The target is an iron-sulfur cluster assembly accessory protein from Mariprofundus.

Target sequence: MDRQIDIELTEAAIARVHKLVSDAGKAGLSLAVRPAGCSGLEYVMDLADAAKESDLVQSYDGFDLYVDAESYASALTGLKLDFQQDALSSAFVYHNPNQEGACGCGESFSVK

Starting nanobody, numbered sequentially along the chain: EVQLVESGGGLVQPGGSLTLSCAASGSISNFILMAWYRQAPGKKRELVAGISIRGIPFYMDSVKGRFTISRDNAKNSVYLQMNSLRAEDTAVYYCAATDKYKLGVMYWGQGTLVTVSS

Computed backbone of the complex, before any changes:
Amino acid sequence: MDRQIDIELTEAAIARVHKLVSDAGKAGLSLAVRPAGCSGLEYVMDLADAAKESDLVQSYDGFDLYVDAESYASALTGLKLDFQQDALSSAFVYHNPNQEGACGCGESFSVK
Amino acid sequence: EVQLVESGGGLVQPGGSLTLSCAASGSISNFILMAWYRQAPGKKRELVAGISIRGIPFYMDSVKGRFTISRDNAKNSVYLQMNSLRAEDTAVYYCAATDKYKLGVMYWGQGTLVTVSS
Repeated sequence: MDRQIDIELTEAAIARVHKLVSDAGKAGLSLAVRPAGCSGLEYVMDLADAAKESDLVQSYDGFDLYVDAESYASALTGLKLDFQQDALSSAFVYHNPNQEGACGCGESFSVK
Repeated sequence: EVQLVESGGGLVQPGGSLTLSCAASGSISNFILMAWYRQAPGKKRELVAGISIRGIPFYMDSVKGRFTISRDNAKNSVYLQMNSLRAEDTAVYYCAATDKYKLGVMYWGQGTLVTVSS
């Protein structure tokens, strides 16, 4: 709670994460990126019991968000995480200002 | 293309203070993050602190409480106030910024040396 990071979760994303962590008996959501594709990155989203030493932490009602600090600095600052569900699909949606000029490959992030 | 120029490095005694500056030669309105990294001899470059375009800072645990990052938009500059310096803070300090057009790519300055020694 004495840390503040520039990542926003929408109400829909908060509700979805809360359900996921509650169902799994975990404490929070871990977020990072790793290399993928030609010059792109992929999001690594996982449930976790605690922050790692290198994590930045943002608290929410019912869970914590743990963000790998190197991933935050290089790729996740300013991220808005949404969750969209319609008749055809449901998925987390990443609105990432670091991607607005996307690499020439045109690759999107994939969630694992 | 944006160029980042660090200044303010030097020799300082343990317990002393030093302010590093990083000036950008282009528009900083496109930087999502500006950050300081450092590299000590024989070690990997490591993140020290950063500040988002919205003015939200973060600090790695090794410097939290001793270093303060700030941003002056009118001067296109980012500052690192370093207090209570220790020998292990000796490193080349690099200013870095993220390019909104290339995910995961950072622009880097040439670095400024900070030596903490009696």

Every structure and binding outcome here comes from computation, not from experiment.

The first variant carries Ile32Glu, Phe58Met and Leu103Thr, and scores far below the starting nanobody, which remains the template. In the template, Ile32 in CDR1 rests on target Thr77, Pro97 and Asn98, and Phe58 in CDR2 on target Leu56 and Tyr72. Leu103 in CDR3 lies among target Leu41, Ala75, Asn98, Gln99 and Phe109. The variant cannot be placed reliably on the target, so lost hydrophobic packing is only a plausible cause.

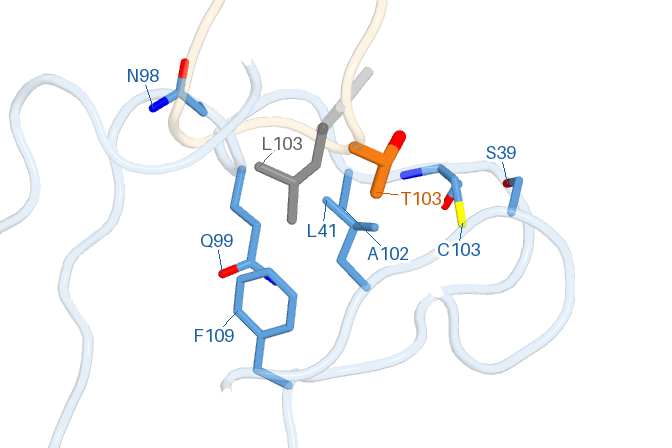
Leu103Thr is overlaid on the template's pose near target Leu41, Asn98 and Phe109, with the old side chain gray, the new one orange and target residues blue. Here and below, any dashes link polar atoms that lie close in one sampled model; only those that persist from model to model count as bonds in the text.

Combining Ile32Glu, Pro57Asn and Gly104Glu is predicted to be very harmful. Binder Pro57 only grazes target Gln4, whereas Gly104 makes a backbone hydrogen bond with target Ser74. No dependable complex emerges. Glutamate may crowd that backbone contact at position 104, or be costly to bury at position 32.

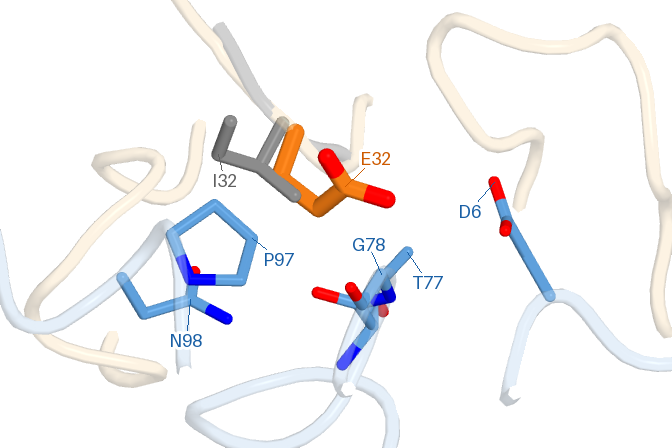
Ile32Glu is overlaid on the template's pose beside target Thr77, Pro97 and Asn98.

With Leu33Phe, Tyr101Lys and Leu103Asp, the nanobody is far inferior by the score. Template Leu33 sits against target Ala73 and Thr77, and Tyr101 just reaches target Gly101. The variant's binding mode is uncertain, but a carboxylate in the partly hydrophobic site of binder Leu103 is one likely liability.

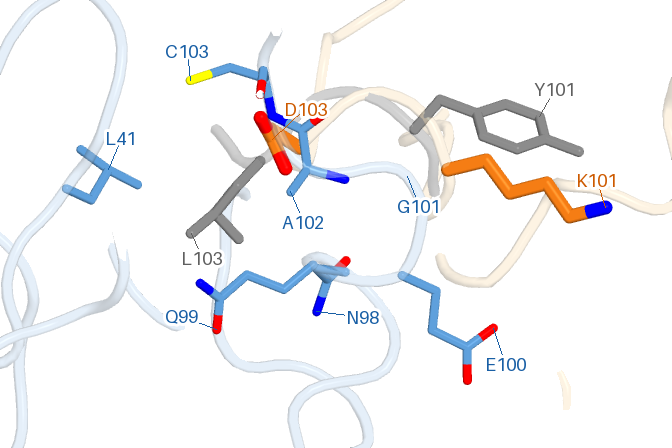
Leu103Asp and Tyr101Lys are placed on the template's pose near target Leu41, Asn98 and Gly101.

The pair Ile32Leu and Tyr101His scores far above the template. Binder Leu32 keeps the packing on target Pro97 and Asn98 but gives up Thr77. Where the tyrosine hardly met the target, His101 lies against target Glu100 and hydrogen-bonds to it. The shorter ring probably puts a donor within better reach of this acidic residue, though neither substitution is tested alone. This variant becomes the template.

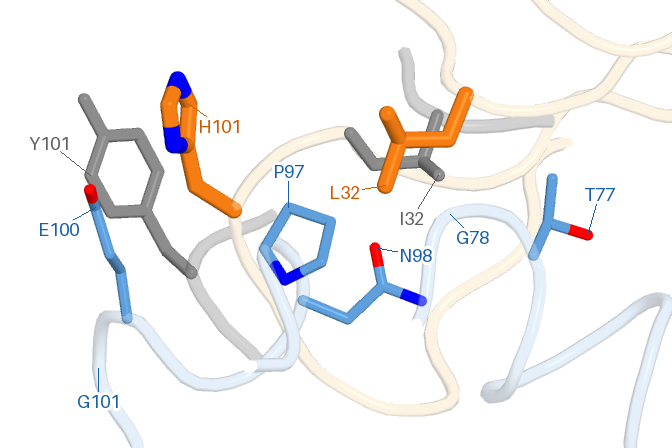
Ile32Leu and Tyr101His appear with target Thr77, Pro97, Asn98 and Glu100.

Introducing Leu33Tyr, Ile56Lys and Thr98Val is predicted to be strongly harmful. In the template, Ile56 runs along target Gln4, Ile5 and Asp6, while Thr98 hydrogen-bonds to the backbone of target Ala73. Valine has no hydroxyl, lysine adds charge, and tyrosine may be too bulky beside target Ala73 and Thr77. Without a trustworthy pose, these remain possibilities.

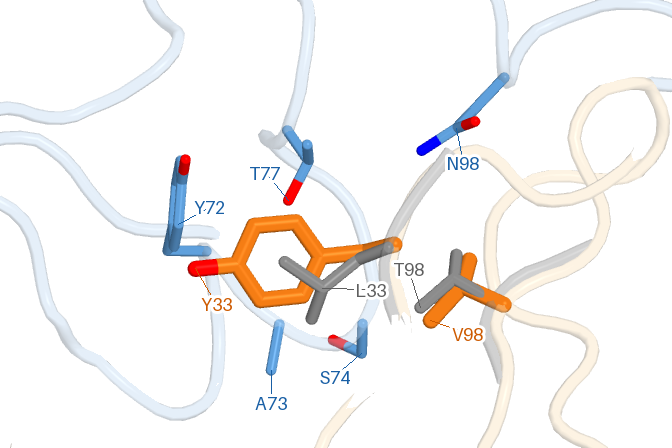
Leu33Tyr and Thr98Val are superimposed on the template's pose by target Ala73, Ser74 and Thr77.

A variant with Ile53Asn and Arg54His scores about level with the template, which is retained. Binder Ile53 has no persistent contact, and Asn53 only brushes target Asp6. Binder Arg54 forms a salt bridge with that aspartate, and His54 replaces it with a hydrogen bond while keeping the packing. A polar partner may therefore suffice here.

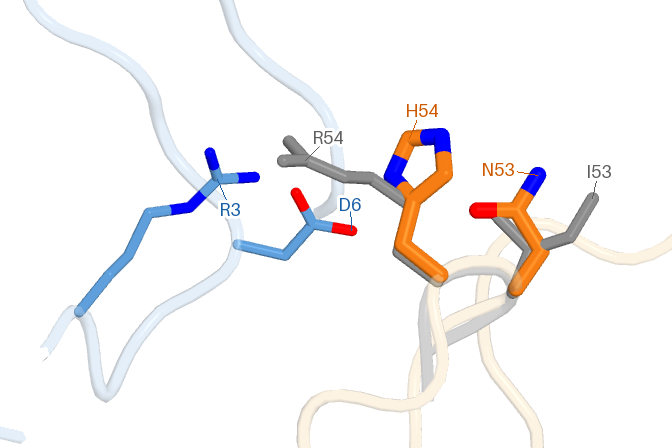
Arg54His and Ile53Asn are shown with target Arg3 and Asp6.

Together, Leu33Val and Gly104Ile score far below the template. Binder Val33 still contacts target Ala73 and Thr77, but Ile104 trades glycine's backbone bond with target Ser74 for packing on Leu41. Elsewhere, binder Leu32 shifts from target Pro97 to Thr77, and binder Leu47 and Ile56 lose target Ala73 and Gln4, respectively. A branched side chain at position 104 may push the interface out of register.

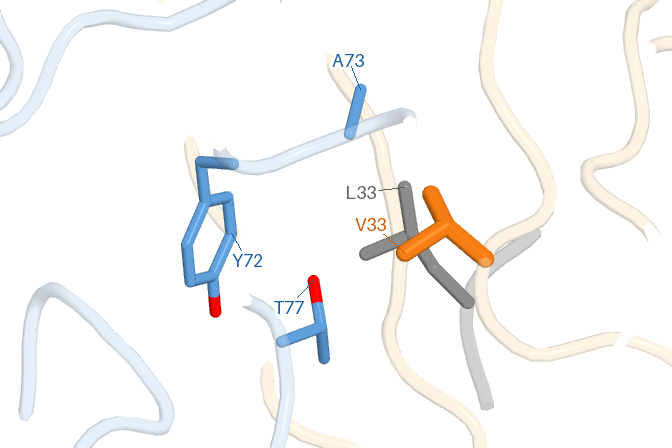
Leu33Val is drawn beside target Tyr72, Ala73 and Thr77.

Ile56Phe with Leu103Pro is predicted to be harmless but no real gain, so the template stays. Binder Phe56 contacts target Arg3 and Asp6, leaving Gln4 and Ile5. Binder Pro103 keeps target Asn98 and Gln99 but loses Leu41, Ala75 and the leucine's backbone hydrogen bond to target Asn98. The contacts do not explain why these losses cost so little.

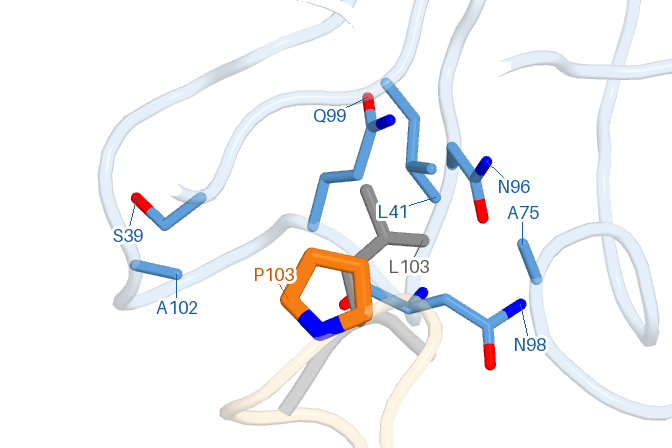
Leu103Pro is seen among target Leu41, Ala75, Asn98 and Gln99.

The Ser52Asp and Phe58Met variant is much inferior by the score. Template Ser52 hydrogen-bonds to target Asp6, so an aspartate would probably be repelled there. Methionine also removes the aromatic ring that meets target Leu56 and Tyr72. No convincing pose is found, and the effects cannot be separated.

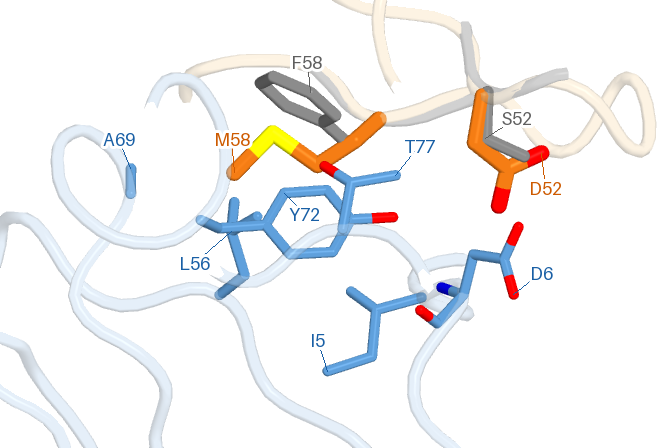
Phe58Met and Ser52Asp are overlaid on the template's pose near target Asp6, Leu56 and Tyr72.

Pro57Val plus Phe58Ser is predicted to be very harmful, and the variant's placement is unresolved. Because binder Pro57 scarcely reaches target Gln4, the likelier cause is position 58, where a small polar serine could hardly cover target Leu56 and Tyr72.

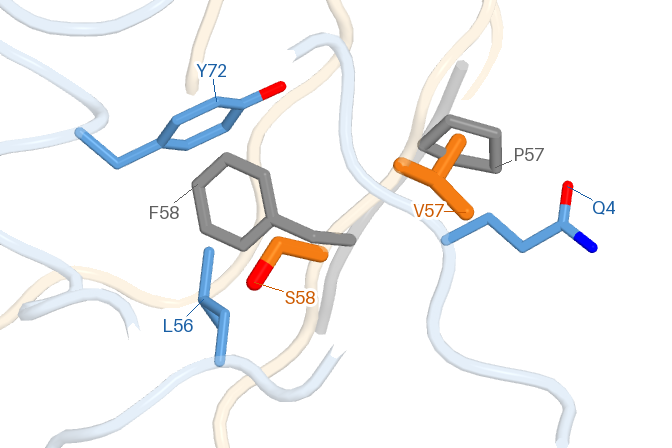
Phe58Ser and Pro57Val are set on the template's pose beside target Gln4, Leu56 and Tyr72.

A variant bearing Ile53Ala, Leu103Pro and Met106Gln is superior by the score and becomes the template. Binder Pro103 now leaves the leucine's site around target Leu41 and Asn98 for Phe109 and Val111, a nonpolar surface suited to its ring. Binder position 53 still has no stable contact, and Gln106 drops methionine's contact with target Ser74. Proline brought no gain alongside Ile56Phe, so any benefit from it seems to depend on the accompanying substitutions.

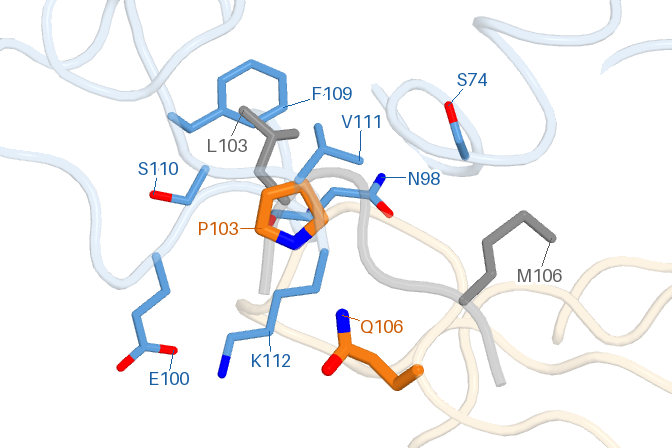
Leu103Pro and Met106Gln appear with target Ser74, Asn98, Phe109 and Val111.

The reversions His101Tyr and Pro103Leu score far below this template. Binder His101 hydrogen-bonds to target Glu100 and the backbone of Pro97, whereas Tyr101 only skims them. Binder Leu103 returns to target Leu41 and Ala75 and regains its backbone bond to Asn98, while binder Lys102 loses its own. Since Leu103 served well beside His101 earlier, losing histidine is probably the larger cost.

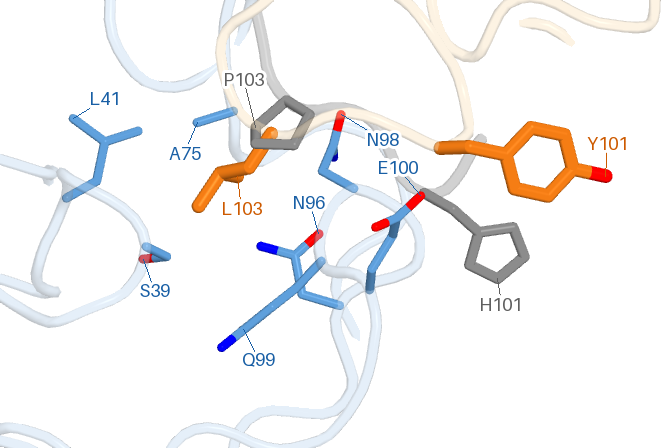
Pro103Leu and His101Tyr are drawn with target Leu41, Ala75, Asn98 and Glu100.

Leu32Arg, Ile56Gly and Pro103Ile are jointly predicted to be highly harmful. Binder Arg32 gains hydrogen bonds to target Thr77, Asn98 and the backbone of Ala73 and Ser74, but leaves Pro97. Binder Gly56 loses nearly all contact with target Arg3 through Asp6, and Ile103 exchanges target Phe109 for Ala75 and Asn98. The bond from binder Ser52 to target Asp6 also disappears. The added polar contacts apparently cannot repay these losses.

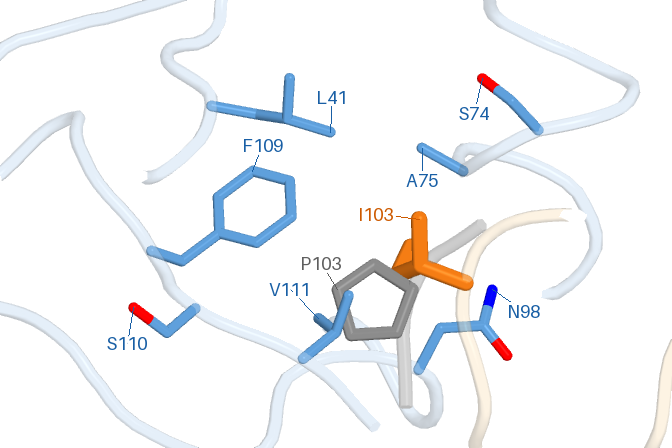
Pro103Ile is shown among target Ala75, Asn98, Phe109 and Val111.

With Ser52Glu, Arg54Gly and Phe58Leu, the variant scores far below the template and has no reliable pose. Target Asp6 would lose both its serine hydrogen bond and its arginine salt bridge, and face another carboxylate instead. Leucine may also cover target Leu56 and Tyr72 less well than phenylalanine.

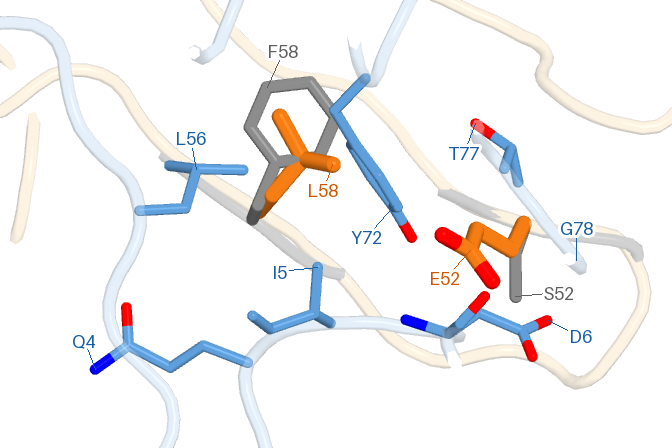
Ser52Glu and Phe58Leu are superimposed on the template's pose near target Asp6, Leu56 and Tyr72.

Pairing Leu32Lys with Pro103His gives a variant far inferior by the score. Binder Lys32 hydrogen-bonds to target Asn98 and the Ser74 backbone but no longer covers Pro97. Binder His103 meets target Leu41 instead of Phe109 and Val111. The backbone bonds from binder His101 and Lys102 to target Pro97 and Asn98 are lost, suggesting that CDR3 is unseated.

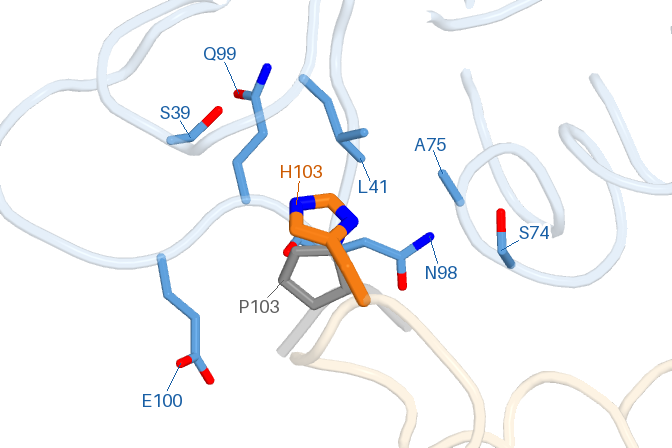
Pro103His is seen with target Leu41, Ala75 and Asn98.

Leu32Ser and Thr98Tyr together are predicted to be very harmful. Binder Ser32 only grazes target Thr77 and Asn98, where leucine rested on Pro97 and Asn98. Binder Tyr98 makes fuller contact with target Ala73 and Ser74 than threonine does, yet binder Leu33 and Leu47 lose some packing and His101 loses its backbone bond to target Pro97. Serine may underfill its site while tyrosine displaces its neighbours.

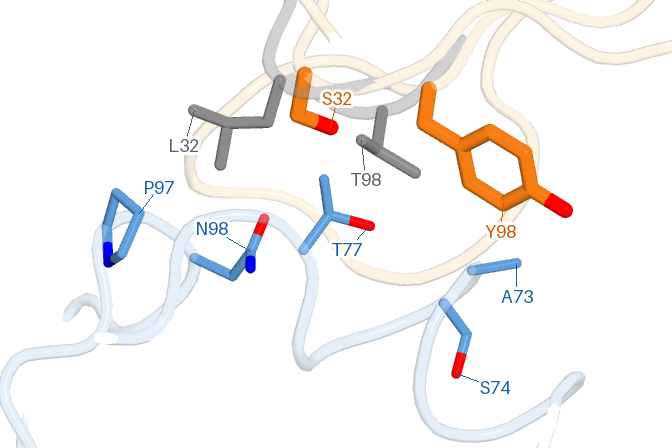
Leu32Ser and Thr98Tyr appear beside target Ala73, Ser74, Thr77, Pro97 and Asn98.

The best design overall carries Ile32Leu, Ile53Ala, Tyr101His, Leu103Pro and Met106Gln. It scores far above the starting nanobody, and its interface is predicted with moderate confidence.

Final sequence: EVQLVESGGGLVQPGGSLTLSCAASGSISNFLLMAWYRQAPGKKRELVAGISARGIPFYMDSVKGRFTISRDNAKNSVYLQMNSLRAEDTAVYYCAATDKHKPGVQYWGQGTLVTVSS

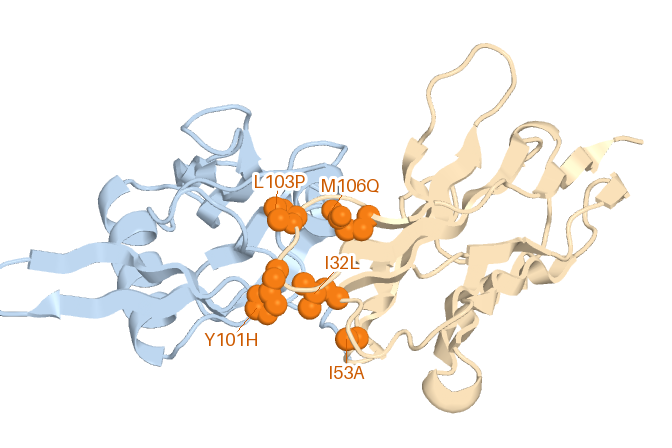
The final complex has the target in pale blue and the binder in pale orange, with side chains that differ from the start as orange spheres.

Against this target, the predictions favor medium-sized aliphatic side chains across much of the binder's interface: Leu32 on target Pro97 and Asn98, Leu33 on target Ala73 and Thr77, and Ile56 along target Arg3 to Asp6. An aromatic Phe58 appears to suit target Leu56 and Tyr72. Framework Leu47 and Met60 also contact the target helix at Ala69, though neither is varied. Target Asp6 is best served by hydrogen-bond donors, namely binder Ser52 and either arginine or histidine at 54. In CDR3, the favored arrangement has His101 at target Glu100, Pro103 on target Phe109 and Val111, and backbone bonds from binder His101, Lys102 and Gly104 to target Pro97, Asn98 and Ser74.

The predictions disfavor acidic residues at binder position 52, charged or small polar residues at 32, aromatic rings at 33, and replacement of Phe58 or Gly104. New contacts do not appear to help when they displace existing packing and backbone bonds. Because every variant combines substitutions, each of these preferences is an inference.